# Side-chain changes in a minibinder against a nucleotidyltransferase

The target is a nucleotidyltransferase: MTDDRMYLQDILDRFSRIEVYTKGGKTEFLQSSLIQDGVIRCFEVIGEAVKLLSPELRQTYSDIPWRRIAGFRDVLIHNYAGINLEEVWNVVEYNLPDLKSKIVQILSK

The starting minibinder is: ETPKDALEKLWVFLFSRPLADLPAADALQDVLEDPGATRGEMAAVVERVFEANRETLGGNPRFRSLVARALEVIAQ

Computed backbone of the complex, before any changes:
Amino acid sequence: MTDDRMYLQDILDRFSRIEVYTKGGKTEFLQSSLIQDGVIRCFEVIGEAVKLLSPELRQTYSDIPWRRIAGFRDVLIHNYAGINLEEVWNVVEYNLPDLKSKIVQILSK
Amino acid sequence: ETPKDALEKLWVFLFSRPLADLPAADALQDVLEDPGATRGEMAAVVERVFEANRETLGGNPRFRSLVARALEVIAQ
Repeated sequence: MTDDRMYLQDILDRFSRIEVYTKGGKTEFLQSSLIQDGVIRCFEVIGEAVKLLSPELRQTYSDIPWRRIAGFRDVLIHNYAGINLEEVWNVVEYNLPDLKSKIVQILSK
Repeated sequence: ETPKDALEKLWVFLFSRPLADLPAADALQDVLEDPGATRGEMAAVVERVFEANRETLGGNPRFRSLVARALEVIAQ
């Protein structure tokens, strides 16, 4: 698990940035290409960091859907123009807080 | 629009749901990540996703539209 804490910190920092960027709510997110681009960049960094986590760490915390997080990043890079932005917002609104909390708990140990 | 593009949209819809273990989402991701996946395999996994989620999502218009569009594109 040589670099796992560094990658986890990167993931946490980017989750926190997404929260800052999206503080103004769904309507602002859907209307602002600047906010959308910032959120997408954060997910790109998150997904890359997830891919670099050790298999051992991912197995230890298997309640976090690591593979699906990385897959989401892959789709955002390949097919962003075809993706429904409301569904991206739903990831931010419904999934991000729980994921962030779980990363914080790992890093507190 | 390619078959893989349509499958990606369906997959993102599933991932956009609150984090719960969604039936067949992993199988769909397997097909998406397989460069050798055939159109038959793509259609089979879309149908598997529909059946596995029919009770919870079968009435959802966006879900039905994404399933139907994926099968349409695969058949082209």

Every structure and outcome here is a computed view of the interface, and none comes from a lab measurement.

## Helices 1 and 2, and the scaffold behind them

Trial 1. Bearing Q29→E, the binder is predicted to bind less strongly than the starting design. On binder helix 2, Q29 lies against target R67 and hydrogen-bonds to its backbone. Glutamate trades that bond for salt bridges with target R67 and R68, which looks attractive on paper. However, the binder already has D26, D30 and E33 along this face, so another acid may crowd too much negative charge together.

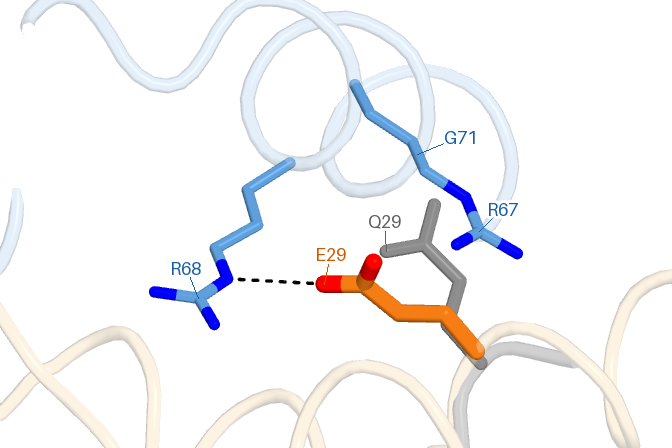
Q29→E beside target R67, R68 and G71, with the old side chain gray, the new one orange and target residues blue. In every panel, a dashed line is a polar contact in that particular model; the discussion ignores those that don't recur across predictions.

Trial 2. After W11→I and Q29→W, predicted affinity is about level with the best design so far, still the starting one. On binder helix 1, W11 covers target R68, G71 and F72, whereas isoleucine makes no lasting contact. The new tryptophan at 29 leaves target R67 for G71 and V75. Binder V12 shifts from target V75 to E87, and binder F15 loses target F72 and V91. The added ring may compensate for the removed one, though the pair cannot establish that.

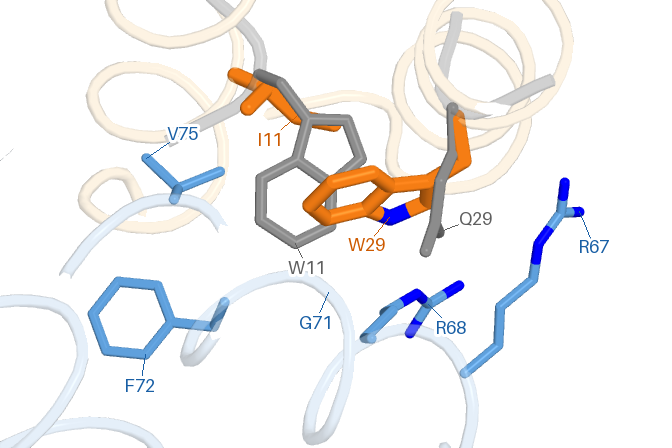
W11→I and Q29→W with target R67, R68, G71, F72 and V75.

Trial 3. For G40→A, predicted binding is flat. Neither residue engages the target from this spot on binder helix 3, and alanine's greater liking for helices brings no evident benefit.

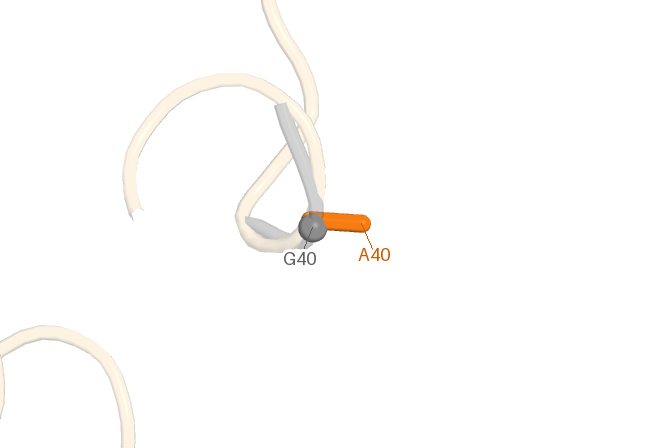
G40→A, with no target residue near enough to draw.

Trial 4. Swapping in F13→K is expected to leave a far weaker binder. F13, on binder helix 1, rests against target E87. Lysine might seem a natural partner for that acid, but the variant cannot be placed reliably on the target. Perhaps the position needs the ring's nonpolar bulk more than a complementary charge.

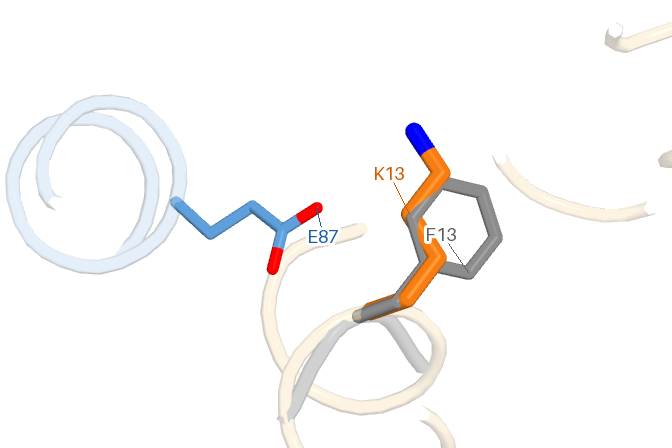
F13→K near target E87, with the variant laid onto the earlier design's pose.

## The loop near target R68, and helix 3

Trial 5. With D21→Y and Q29→E, the binder is predicted to hold the target less strongly. Tyrosine removes the salt bridge from the binder's loop to target R68 and puts nothing steady in its place. Binder E29 again pairs with target R67 and R68 at the expense of the backbone hydrogen bond. Since Q29→E is unfavorable alone, it could account for this loss.

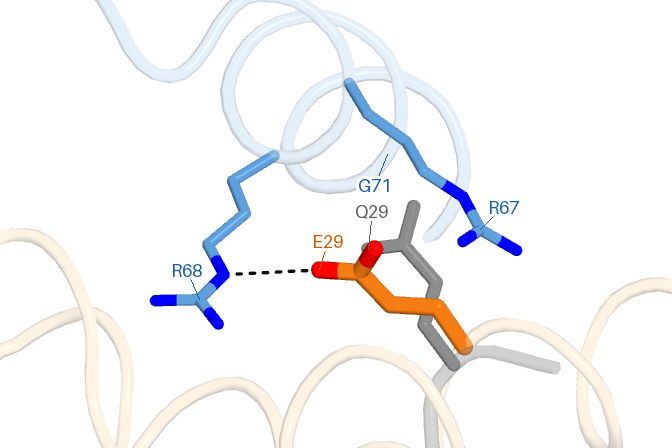
Q29→E with target R67, R68 and G71.

Trial 6. After D21→T, modelled affinity roughly matches the best design so far. Threonine only grazes target R68, where aspartate forms a salt bridge. That bridge appears dispensable, possibly because binder D26 also pairs with the same arginine.

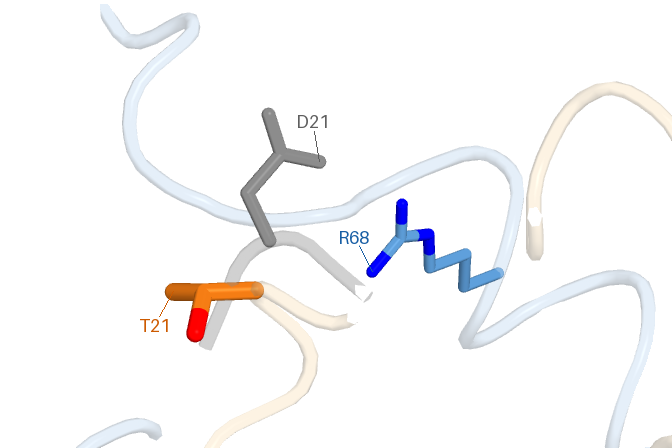
D21→T beside target R68.

Trial 7. The prediction for E47→R is essentially unchanged binding. This reverses a charge on binder helix 3, but neither side chain has a steady partner on the target, which probably explains the indifference.

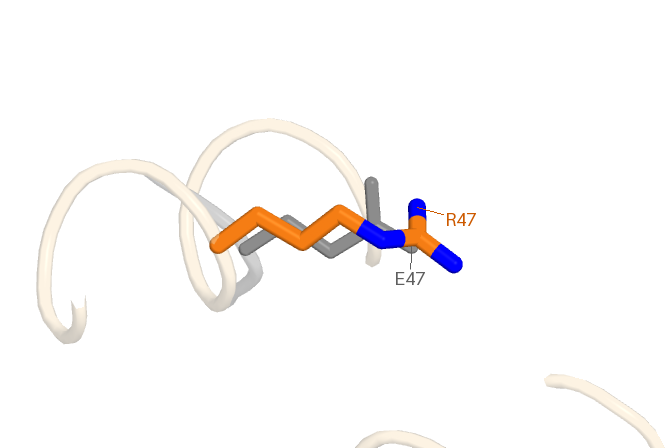
E47→R, with no target residue close enough to show.

## The contact faces of helices 1 and 2, and their edges

Trial 8. Carrying F13→K and F15→Y, the binder is predicted to bind far less strongly. Binder F15 normally nestles among target R68, I69, F72 and V91, a largely nonpolar patch, while its backbone hydrogen-bonds to target N95. The variant has no trustworthy bound arrangement. A hydroxyl could be awkward in that patch, but F13→K does similar damage alone, so tyrosine cannot be judged here.

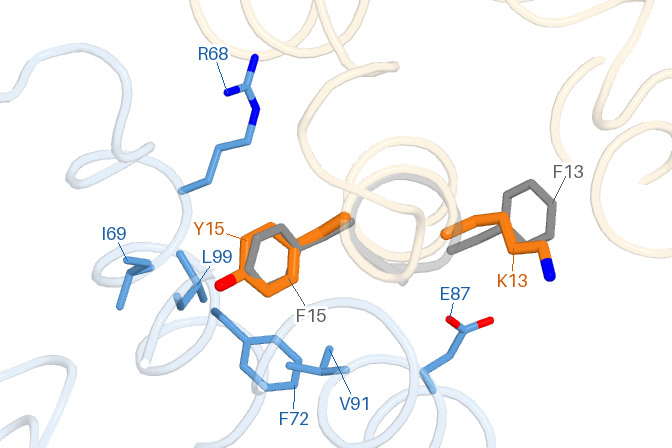
F13→K and F15→Y with target R68, I69, F72, E87, V91 and L99.

Trial 9. After Q29→W and D30→W, computed affinity falls far below the best design so far. Both original residues hold target R67, through a backbone hydrogen bond and a salt bridge respectively, and where the tryptophans would sit is uncertain. Q29→W is tolerated alongside W11→I, so suspicion falls on losing binder D30 or on crowding large rings near the retained W11.

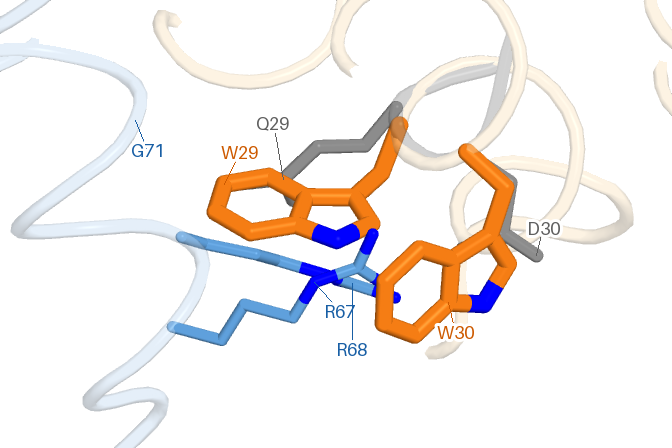
Q29→W and D30→W laid onto the earlier design's pose, with target R67, R68 and G71.

Trial 10. For P18→D with R62→T, predicted binding is down. The binder's loop proline brushes target Y94 and N95, and aspartate brushes only N95. On binder helix 4, threonine gives up the arginine's salt bridge to target E87. That acid instead gains packing from binder V12, a hydrogen bond from S16 and a salt bridge from R17. These apparently fail to repay the lost bridge, a looser loop, or both.

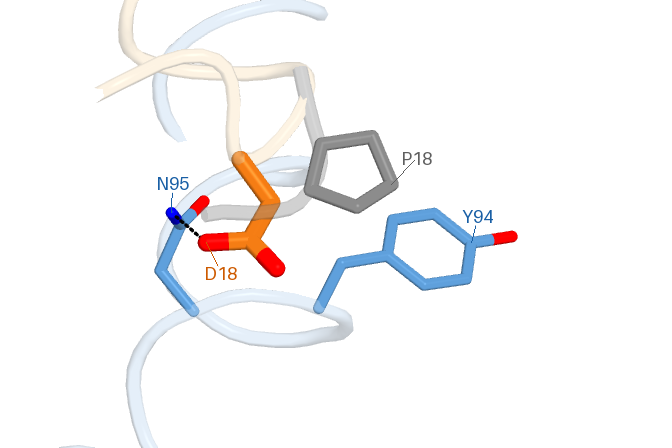
P18→D beside target Y94 and N95.

Trial 11. Swapping in W11→Y and F15→M is expected to leave an about equally good binder. Tyrosine keeps target G71 and picks up V75 in place of R68 and F72. Methionine retains target R68, F72 and the backbone bond to N95, but drops I69 and V91. This surface seems to accept other sizable, mostly nonpolar side chains.

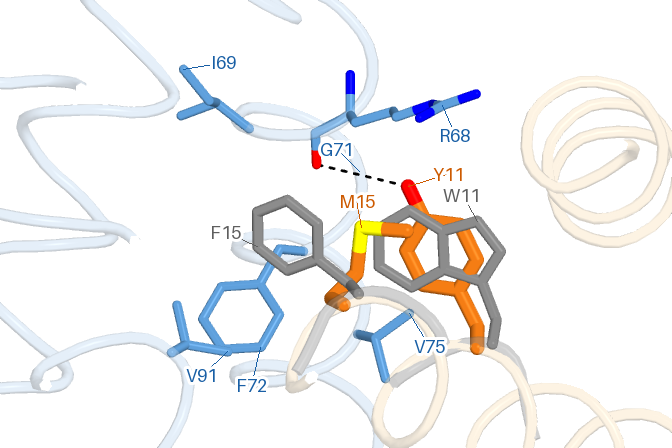
W11→Y and F15→M with target R68, I69, G71, F72, V75 and V91.

Trial 12. Bearing S16→T and Q29→D, the binder is predicted to bind much less strongly. Before the mutations, binder S16 sits against target E87 and binder Q29 reaches the backbone of target R67. Afterward, no dependable placement emerges. Aspartate adds the same charge as glutamate at 29, and threonine's branch may fit poorly at 16, so either could contribute.

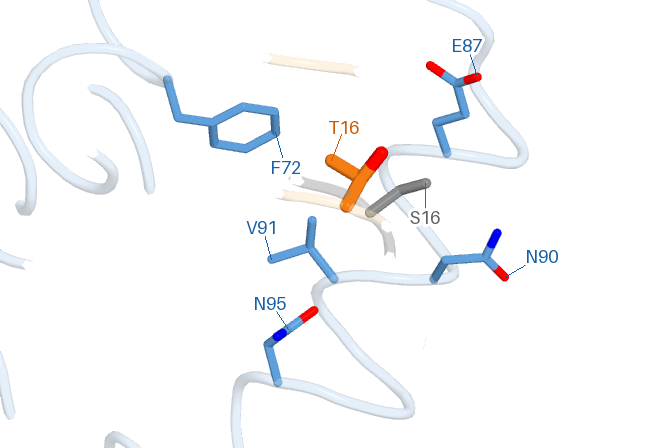
S16→T with target F72, E87, N90, V91 and N95.

Trial 13. After F13→V, the binder shows a predicted loss in affinity against the best design so far. Valine still touches target E87, so the partner is unchanged. Taken with the lysine result, this suggests that position 13 prefers a broad nonpolar side chain. Valine is also less comfortable in a helix.

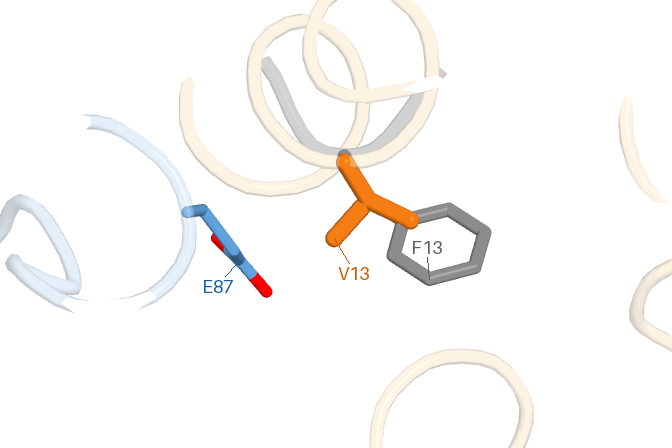
F13→V beside target E87.

## The loop and helix 2 around target R67 and R68

Trial 14. The call for D21→G is that predicted binding stays about flat. Glycine abandons the salt bridge to target R68 altogether, supporting the idea that this loop side chain contributes little. The starting design remains the best design so far.

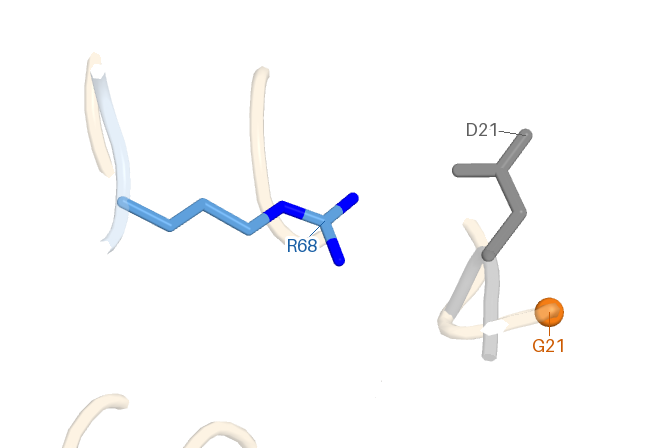
D21→G beside target R68.

Trial 15. Swapping in A25→L and L28→V is predicted to make a far stronger binder, and both mutations are carried forward. On binder helix 2, alanine scarcely reaches target R68, while leucine packs against it. Arginine has a hydrocarbon stem and a flat head, both of which can take a nonpolar neighbor. Binder position 28 has no steady target contact before or after, and the backbone bond from binder F15 to target N95 disappears. Leucine at 25 is the more obvious explanation, but V28 could adjust the binder's own packing, and the two are not tested apart.

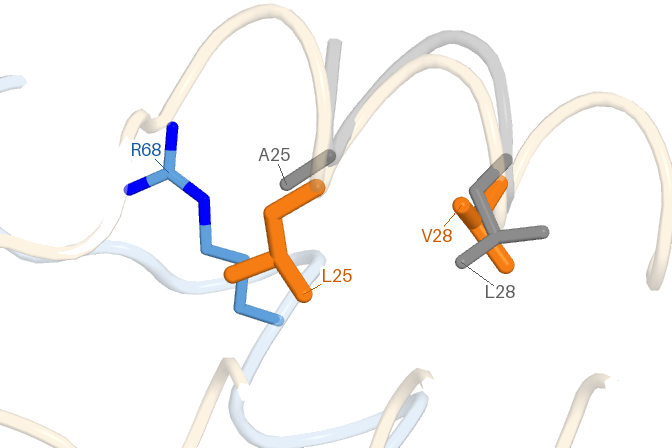
A25→L and L28→V with target R68.

Trial 16. With E33→W added, the binder is predicted to bind far less strongly than the new best design so far. E33, on binder helix 2, bridges to target R67 but lies near the like-charged target D74. Tryptophan relieves that repulsion, lies across target G71, D74 and V75, and hydrogen-bonds to D74. Binder F15 also regains its backbone bond to target N95. Against this, the R67 bridge goes and binder V12 loses target F72. Those losses may outweigh all the added contact.

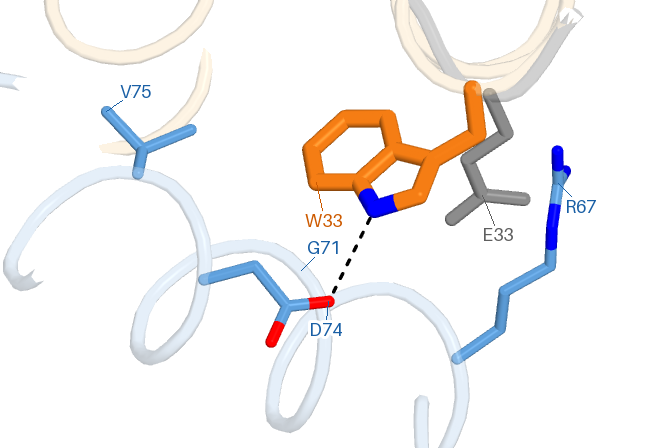
E33→W with target R67, G71, D74 and V75.

## The end of helix 1 and its neighbors

Trial 17. After R17→N, the binder shows a predicted gain in affinity over the best design so far, and the mutation is kept. In this background, neither arginine nor asparagine at this binder loop position holds a steady target contact, so the contacts do not explain the gain.

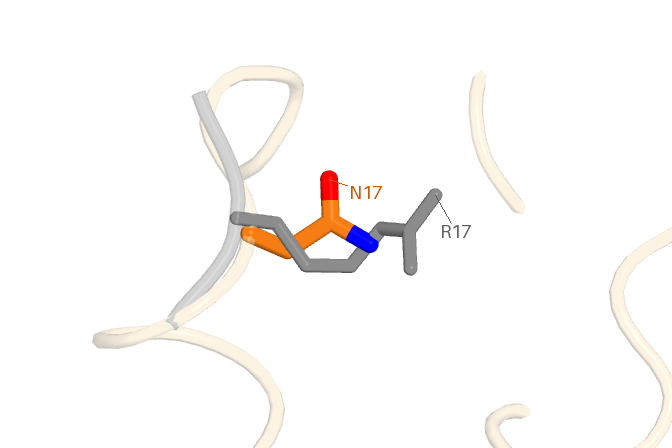
R17→N, with no target residue within drawing range.

Trial 18. For S16→R with R62→H, predicted binding is sharply down. Binder S16 lies against target E87, while binder R62 bridges to that acid and leans on target N84. The variant's position on the target is unresolved. Arginine may be too large for the serine's space, and histidine, shorter and mostly neutral, is unlikely to preserve the bridge.

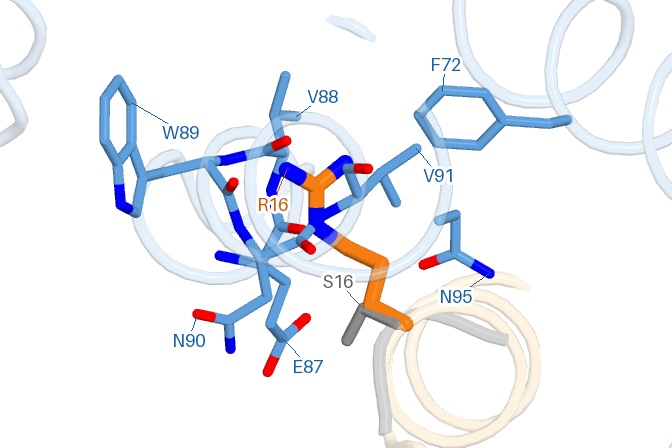
S16→R laid onto the earlier design's pose, with target F72, E87, V88, W89, N90, V91 and N95.

Trial 19. Swapping in F15→G and L25→F is expected to leave a much weaker binder. Binder F15 now contacts target R68, F72 and V91, and binder L25 also presses on R68. No reliable complex emerges for the variant. Glycine strips away the ring and tends to destabilize helices, while phenylalanine may be too bulky at 25, but their effects cannot be separated.

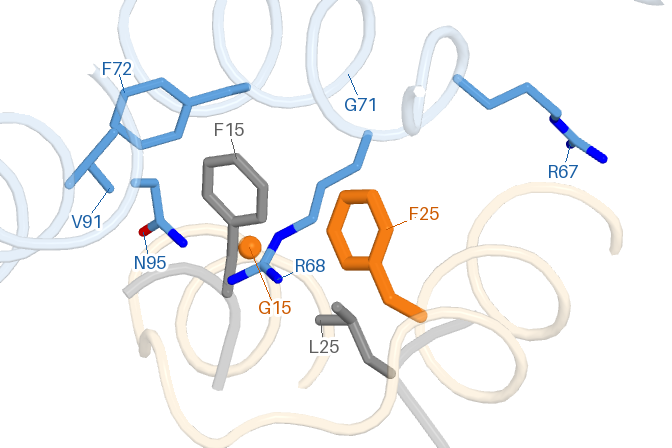
F15→G and L25→F with target R67, R68, G71, F72, V91 and N95.

## The whole interface

The best design overall comes from trial 17 and carries R17→N, A25→L and L28→V. It is predicted to bind far better than the start, with a confidently modelled interface.

Its sequence is: ETPKDALEKLWVFLFSNPLADLPALDAVQDVLEDPGATRGEMAAVVERVFEANRETLGGNPRFRSLVARALEVIAQ

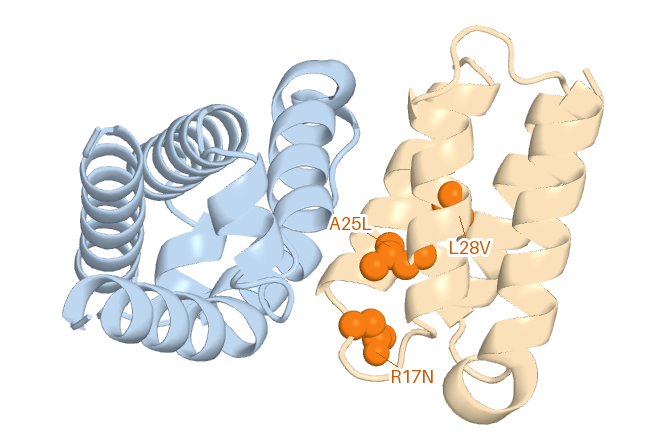
The whole final complex, with the target pale blue, the binder pale orange and side chains that differ from the start as orange spheres.

On binder helix 1, the predictions favor a nonpolar face, with W11, V12 and F15 covering the target surface around F72. Positions 11 and 15 tolerate tyrosine and methionine together, while 13 prefers phenylalanine to valine and especially to lysine, even beside target E87. Near that acid, a small serine at binder 16 and an arginine at 62 are the safer choices, although both are changed only in paired mutations. Binder E8 supplies hydrogen bonds to target H78 and N79, whose importance is untested.

On binder helix 2, the predictions favor meeting the target's arginines with both charge and packing. That means acids at 26, 30 and 33, a neutral glutamine at 29, and leucine at 25 against target R68, accompanied by valine at 28. Asparagine is preferred to arginine at binder 17, while 21, 40 and 47 accept the single mutations tried. The changes to avoid are an extra acid at 29, tryptophan in place of the acid at 33 and probably at 30, and loss of nonpolar bulk at 13 and probably at 15.